# Side-chain recognition between a minibinder and an HpcH/HpaI aldolase

The target is a protein from Alphaproteobacteria annotated as an HpcH/HpaI aldolase, and the sequence used here may represent a single domain of it. The site is a largely helical surface where hydrophobic side chains lie among charged ones.

Target sequence: MSTFNKREEGFENKFAHDEELRFKANARRNKLLGLWAAEKLGLSGDKAEDYAKEVVRADFEEPGHEDVFRKIRGDFDAAGVDQSDHQIRRTMDELLQTAVQQIQTGG

The binder is an 86-residue minibinder with two helices joined by a loop.

Starting sequence: ETPVARAERRVRRIFERLTERFVALQLEPRFNGAPLDPGLSEEEAERIRRERREHFRLAVAIARARRALGRRIRTLRAEREAEEAQ

Here is the predicted structure of the unmutated complex.
């Protein structure tokens, strides 16, 4: 656990001070989030990729990325997808962590 | 179309082109930072490292420009909506 604490500390410090990392991670997170939402919408292949691009396009850098949340919420409501606001926001946070890890580790 | 609406439309078009570029760069395998093949010669490894640095700098520059345009779009959108409410 202390190894995790060291890694988390360095991770948070680097992320907070590295504007470059933050921008890349947010863009990658939006791509991952778009693919996740596309799956819930029943989209696959090229349609899923197009949807992910629309999610990236929706992000105008509002505080808390609310424009991204609103797009997914609206699309889920229109399609009848049973995902709560809490589930969507949790996924956004989890995928941001995944995106940062991918950028920093190459994986 | 009001001047504010026209300005928003123009800035949004540029933002969309930058977004398409940024998404394409994210799909580029050279961008992911995977460990280099240990069988590469020094010359090959250095070439790939240089390409990765250049790709990374381009991605960051696009991301910074995109963020600036996103902020401008938010401002223009708010102004347009205020005009429409009057």
């Amino acid at each position: 656990m202390s190894t995790f604490n060291k890694r988390e500390e360095g991770f948070e410090n680097k992320f907070a001070h590295d504007e470059e990392l933050r921008f890349k991670a947010n863009a990658r997170r939006n791509k991952l989030l778009g693919l996740w939402a596309a799956e819930k919408l029943g989209l696959s292949g090229d349609k899923a990729e197009d949807y992910a691009k629309e999610v990236v396009r929706a992000d105008f850098e509002e505080p808390g990325h609310e424009d991204v949340f609103r797009k997914i919420r609206g699309d889920f409501d229109a399609a009848g997808v049973d995902q709560s606001d809490h589930q969507i926001r949790r996924t956004m946070d989890e995928l941001l962590q995944t995106a940062v890890q991918q950028i920093q580790t190459g994986g | 179309e009001t001047p504010v609406a026209r300005a928003e439309r123009r800035v949004r078009r540029i933002f969309e082109r930058l977004t398409e570029r940024f998404v394409a760069l994210q799909l580029e395998p050279r961008f992911n930072g995977a460990p280099l093949d240990p069988g590469l010669s020094e010359e090959e490894a250095e070439r790939i490292r240089r390409e990765r640095r250049e790709h990374f700098r381009l991605a960051v520059a696009i991301a910074r420009a995109r963020r600036a345009l996103g902020r401008r779009i938010r401002t223009l959108r708010a102004e347009r909506e205020a005009e429409e409410a009057q």

All structures and binding effects described here are computed, and none has been measured. Each variant is ranked against the template, meaning the best design up to that point.

## Positions along the helices

In the starting design, binder F15 rests against target F60. F15D merits attention because it is predicted to impair binding. The variant cannot be placed on the target with confidence, plausibly because a short, charged aspartate is a poor partner for an aromatic ring. The template keeps F15.

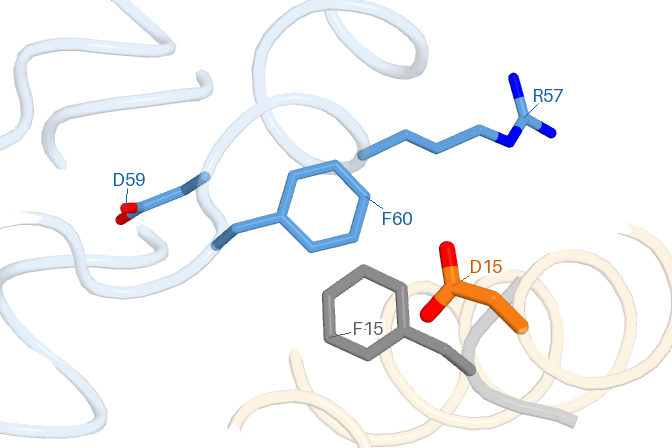
F15D beside target R57, D59 and F60, with the old side chain in gray, the new one in orange and target residues in blue. The close-ups each come from a single predicted structure, whose polar contacts are dashed; the text counts only contacts that most of the models share.

F15K replaces the same ring, the partner of target F60, with a positive side chain. The upshot is that predicted binding deteriorates. Again no reliable pose emerges, and the template is unchanged. Since both charges fare poorly, lost ring packing is a likelier cause than the sign of the charge.

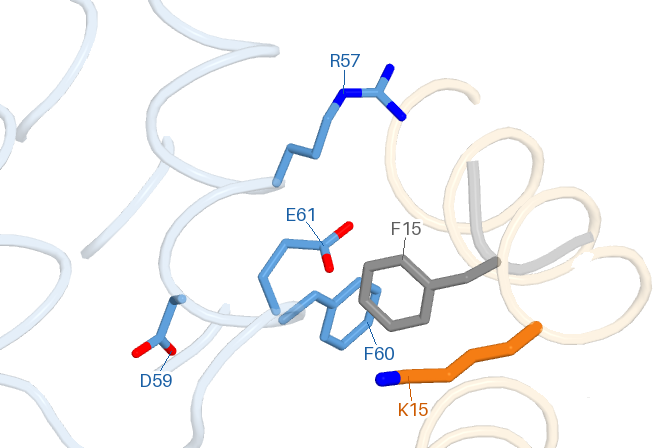
F15K beside target R57, D59, F60 and E61.

Binder R77, in the second helix, has no consistent contact with the target. The likely effect of R77Y is that binding gets neither stronger nor weaker. Tyrosine finds no steady partner either. Elsewhere, binder F56 meets target F23 and binder R74 pairs with target E62, but the variant is not adopted.

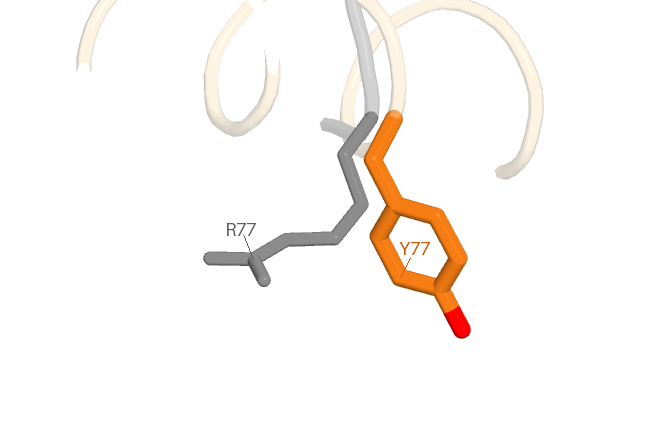
R77Y, with the old binder superposed on the new pose and no target residue near enough to draw.

F15H offers target F60 a smaller, more polar ring in place of phenylalanine. In this case, predicted binding stays put. Histidine keeps the contact, and binder F56 gains one with target F23. Set beside aspartate and lysine, this suggests that a flat ring is what matters. F15 stays.

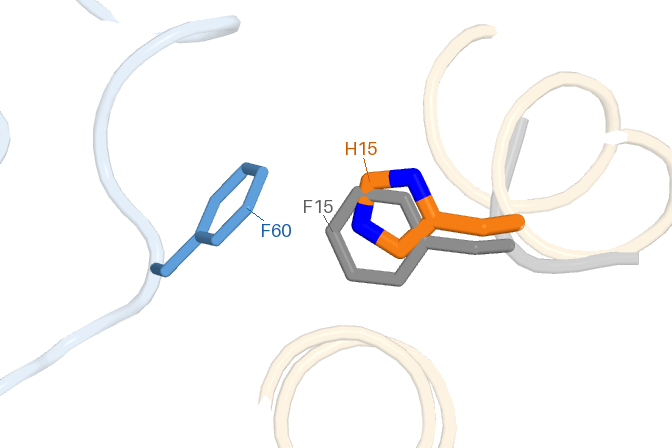
F15H beside target F60, with the old binder superposed on the new pose.

Binder T19, in the first helix, lies against target R57. With T19V, engagement with the target likely fades sharply. No dependable pose remains, and T19 is kept. Valine is about the size of threonine, so the missing hydroxyl may be responsible, although the packing contact alone does not explain so large a loss.

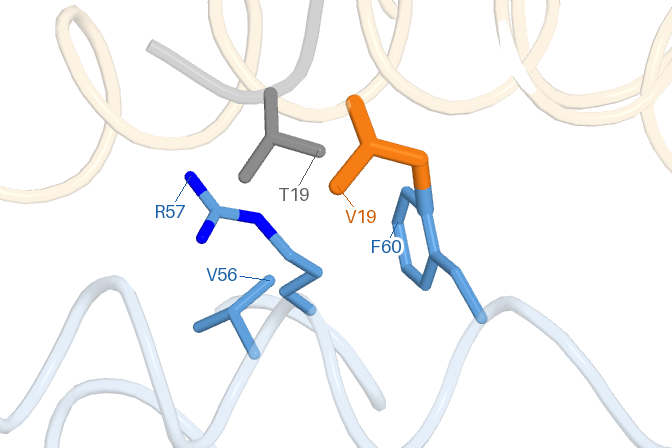
T19V beside target V56, R57 and F60.

## The connecting loop

Binder G33 only grazes target G106. G33M deserves a look because it is predicted to improve binding greatly. Methionine nestles among target E20, L21, K24 and I103, and its backbone hydrogen-bonds to that of I103. The pose shifts, bringing binder F15 against target R57 and forming salt bridges from binder E16 and E20 to target R57 and K53, respectively.

A flexible, nonpolar side chain probably fills a surface that glycine leaves bare, though the new helix contacts may share in the gain. This variant becomes the template.

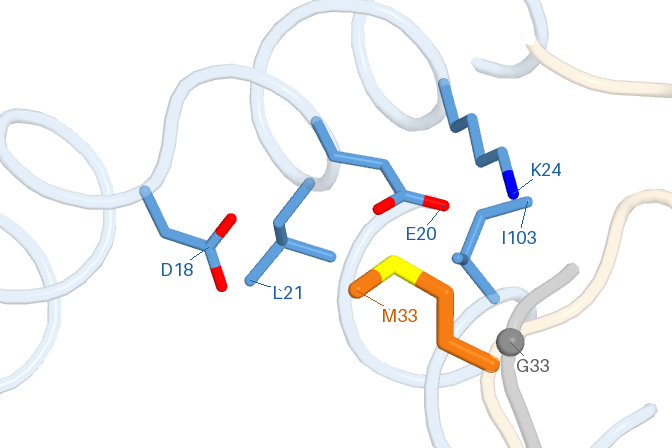
G33M beside target D18, E20, L21, K24 and I103, with the old binder superposed on the new pose.

Binder R30 makes only glancing contact with target K24. The takeaway for R30L is that predicted binding deteriorates severely. The complex has no convincing pose, which so faint a contact does not explain. The loop may need a charged or well-solvated residue here, and R30 is retained.

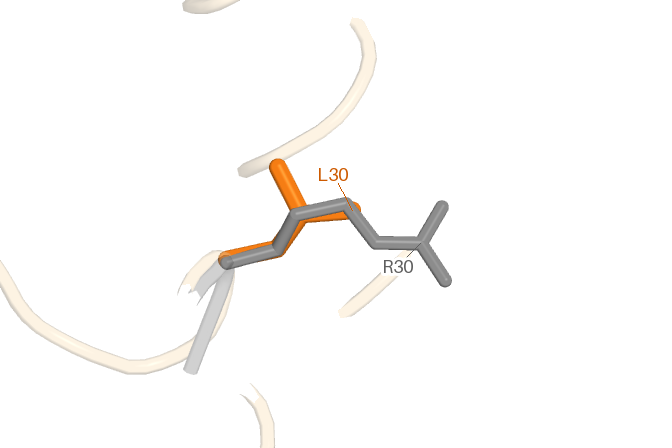
R30L superposed on the earlier design's pose, with no target residue near enough to draw.

## The helical face

Binder Q26, late in the first helix, touches target A27 and hydrogen-bonds through its backbone to target R28. The expected effect of Q26H is weaker binding. Histidine still touches A27, but the hydrogen bond is gone, perhaps because the stiffer ring alters how this end of the helix sits. Q26 stays.

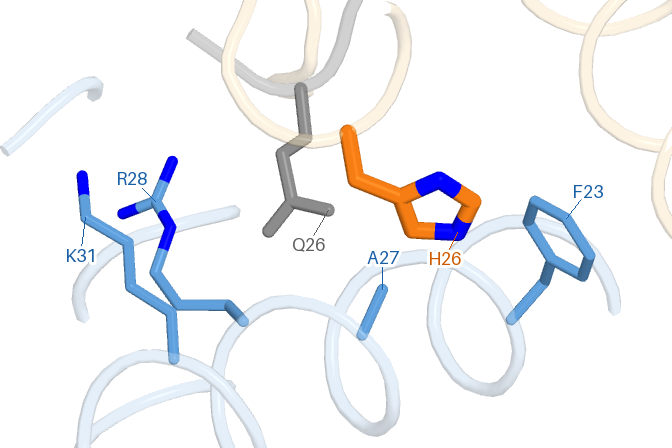
Q26H beside target F23, A27, R28 and K31.

Binder F22 sits in a hydrophobic patch formed by target F23, A27 and V56. With F22L, modelled binding goes down steeply. Leucine contacts target F60 instead, and the pose shifts. Binder E20 pairs with target R57 and binder V23 reaches target R57 and F60, but binder F15 loses both of those partners and binder E16 no longer packs against R57. Leucine seemingly cannot span the patch as the ring does, so F22 is kept.

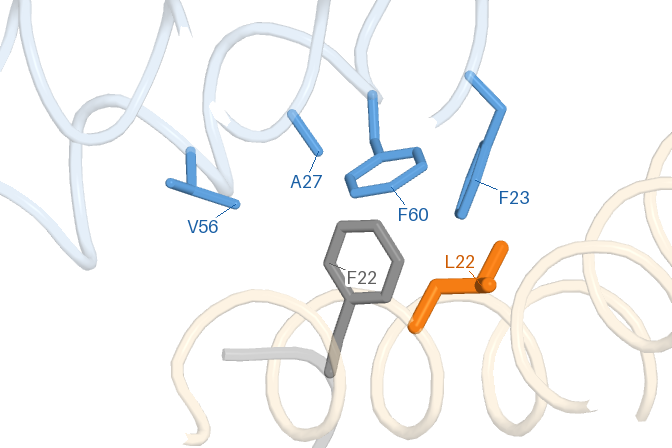
F22L beside target F23, A27, V56 and F60.

Binder R66, in the second helix, hydrogen-bonds to the backbone of target V56 and R57. The R66L variant's engagement with the target likely intensifies. Leucine settles against target F60, as do binder F22 and A63, while binder T19 reaches target V56. Salt bridges from binder E16 to target R57 and from binder R74 to target E61 are lost.

Closer nonpolar packing around target F60 appears to outweigh the polar contacts given up, which must compete with water. R66L joins G33M in the template.

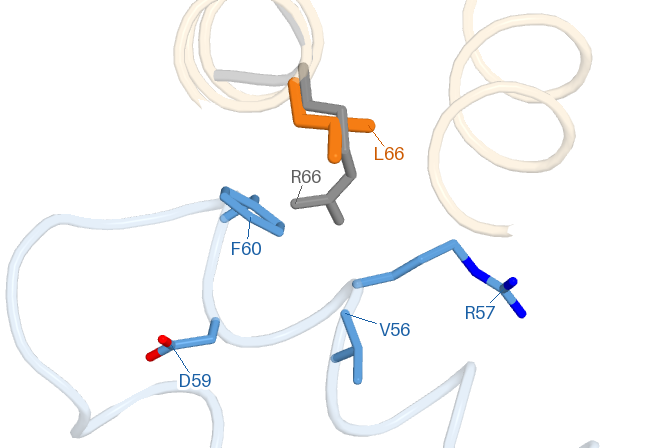
R66L beside target V56, R57, D59 and F60.

## The loop beside the target's C terminus

Binder N32 lies against target G106. N32S is of interest because it is not predicted to move binding. Serine merely brushes target K24, I103 and G106, and binder L27 and F31 lose contact with target K31 and F23, respectively. These contacts seem to count for little, and the template is unchanged.

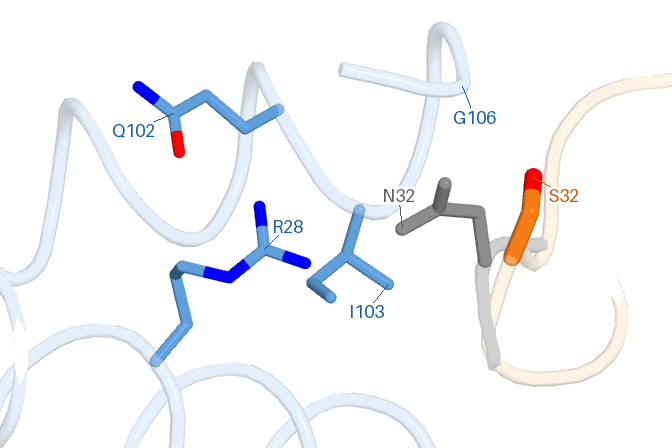
N32S beside target R28, Q102, I103 and G106.

Binder F31 contacts target F23, K24 and I103, and its backbone hydrogen-bonds to K24. The message from F31Y is that computed binding holds steady. Tyrosine keeps the K24 and I103 interactions and adds a hydrogen bond to the K24 backbone. It leaves target F23, however, and binder L27 parts from target K31. Gains and losses may cancel, and F31 stays.

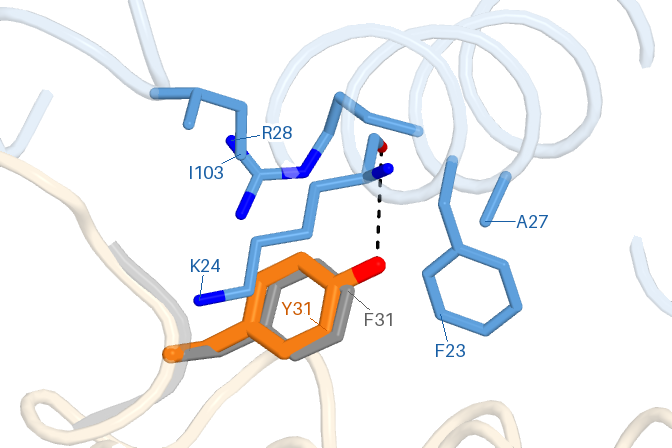
F31Y beside target F23, K24, A27, R28 and I103.

Binder A34 touches target T105. The likely result of A34H is binding that is neither stronger nor weaker. Histidine extends the contact to target G106, but a probably mobile chain end may offer little to grip. The substitution is not carried forward.

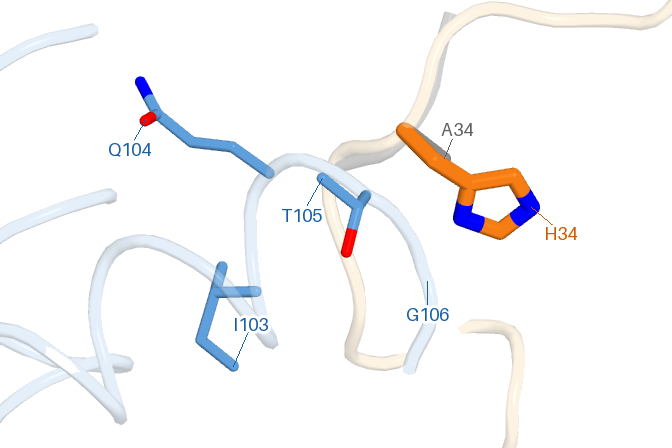
A34H beside target I103, Q104, T105 and G106.

A34N puts an amide at the same position, next to target T105. Here predicted binding stays put. Asparagine contacts target T105 and G106 and forms a main-chain hydrogen bond with target I103. A bond at this edge may simply replace one to water, and the template keeps alanine.

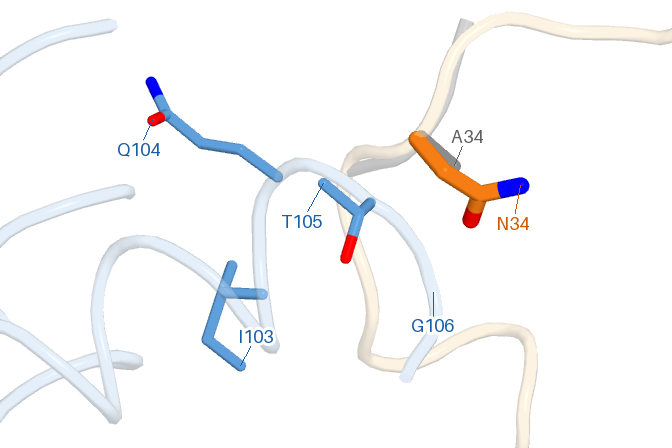
A34N beside target I103, Q104, T105 and G106.

## The aromatic patch and its polar surroundings

Binder R74, in the second helix, lies along target E61 and E62 and hydrogen-bonds to the E61 backbone. With R74M, engagement likely remains steady. Methionine preserves the packing without the hydrogen bond, suggesting that the charge is dispensable. Binder L27 and F31 lose target K31 and F23, respectively, and the template's salt bridge from binder R77 to target E61 disappears. R74 is retained.

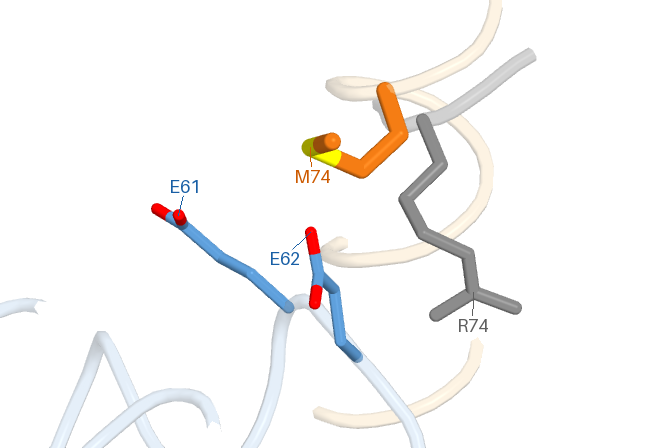
R74M beside target E61 and E62.

Binder A63, on the same helix, touches target F23 and F60. A63W is worth a look because, for all its added bulk, it leaves predicted binding about the same. Tryptophan meets the same rings, while binder F31 loses target F23. The larger residue may only redistribute the packing, and A63 stays.

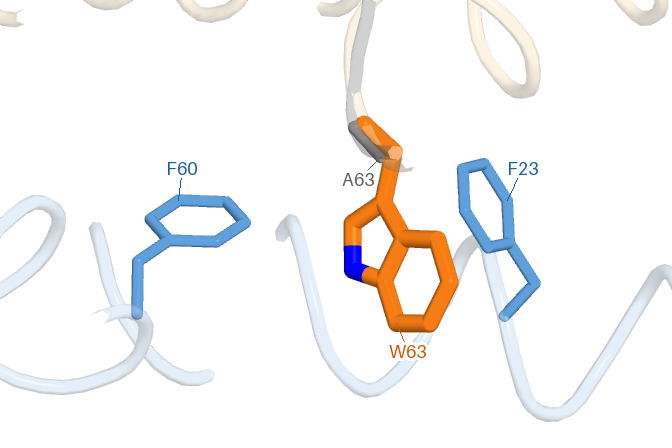
A63W beside target F23 and F60.

Binder F22 now contacts target F23, A27, V56 and F60. The takeaway for F22V is that modelled binding deteriorates. Valine makes no lasting contact, and binder R77 loses its salt bridge to target E61. As with leucine, hydrophobicity seems insufficient without the ring's reach, so F22 remains.

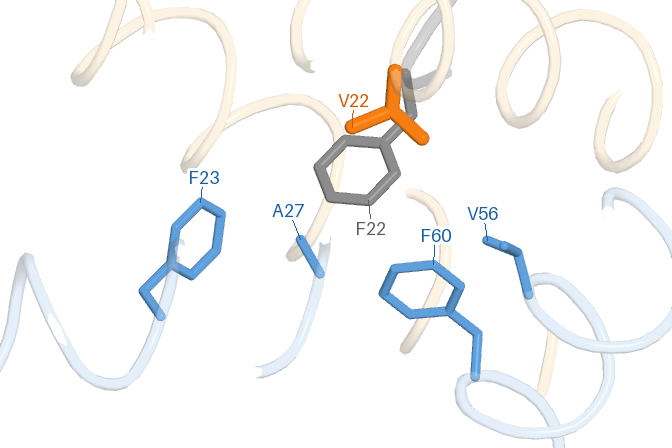
F22V beside target F23, A27, V56 and F60.

R30K replaces the binder's loop arginine, which just skims target K24. Binding is expected to get neither stronger nor weaker. Lysine skims the same residue, and binder R67 gains a hydrogen bond to the backbone of target D59. The contrast with leucine suggests a need for a long, positive side chain, possibly to support the loop itself. The template is unchanged.

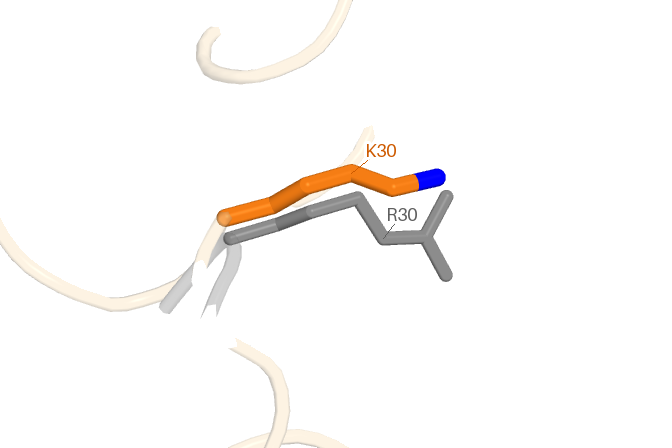
R30K, with no target residue near enough to draw.

## The interface as a whole

The highest-ranked design is G33M/R66L. It is predicted to bind far better than the starting design, and its interface is modelled with confidence.

Final sequence: ETPVARAERRVRRIFERLTERFVALQLEPRFNMAPLDPGLSEEEAERIRRERREHFRLAVAIARALRALGRRIRTLRAEREAEEAQ

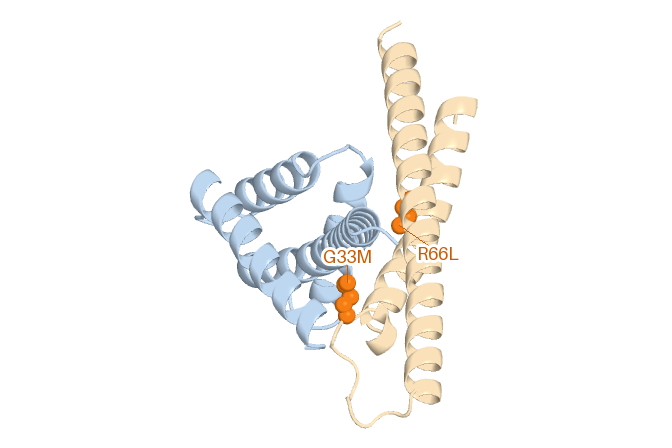
The whole final complex, with the target in pale blue, the binder in pale orange and the side chains that differ from the start as orange spheres.

The predictions favor a binder that covers the hydrophobic surface around target F23, A27, V56 and F60. On the binder, this means phenylalanine at 22, a flat ring at 15 and leucine at 66. They also favor methionine at loop position 33, reaching toward target L21 and I103. Among the binder's polar residues, they support keeping T19, Q26 and either arginine or lysine at 30.

The binder substitutions predicted to hurt are a charge at 15, valine at 19, a smaller aliphatic residue at 22, histidine at 26 and leucine at 30. Positions 31, 32, 34, 63, 74 and 77 tolerate the replacements tried without benefiting from them. On this target, the modelled gains accompany well-placed nonpolar side chains, while extra hydrogen bonds at the edge make little difference.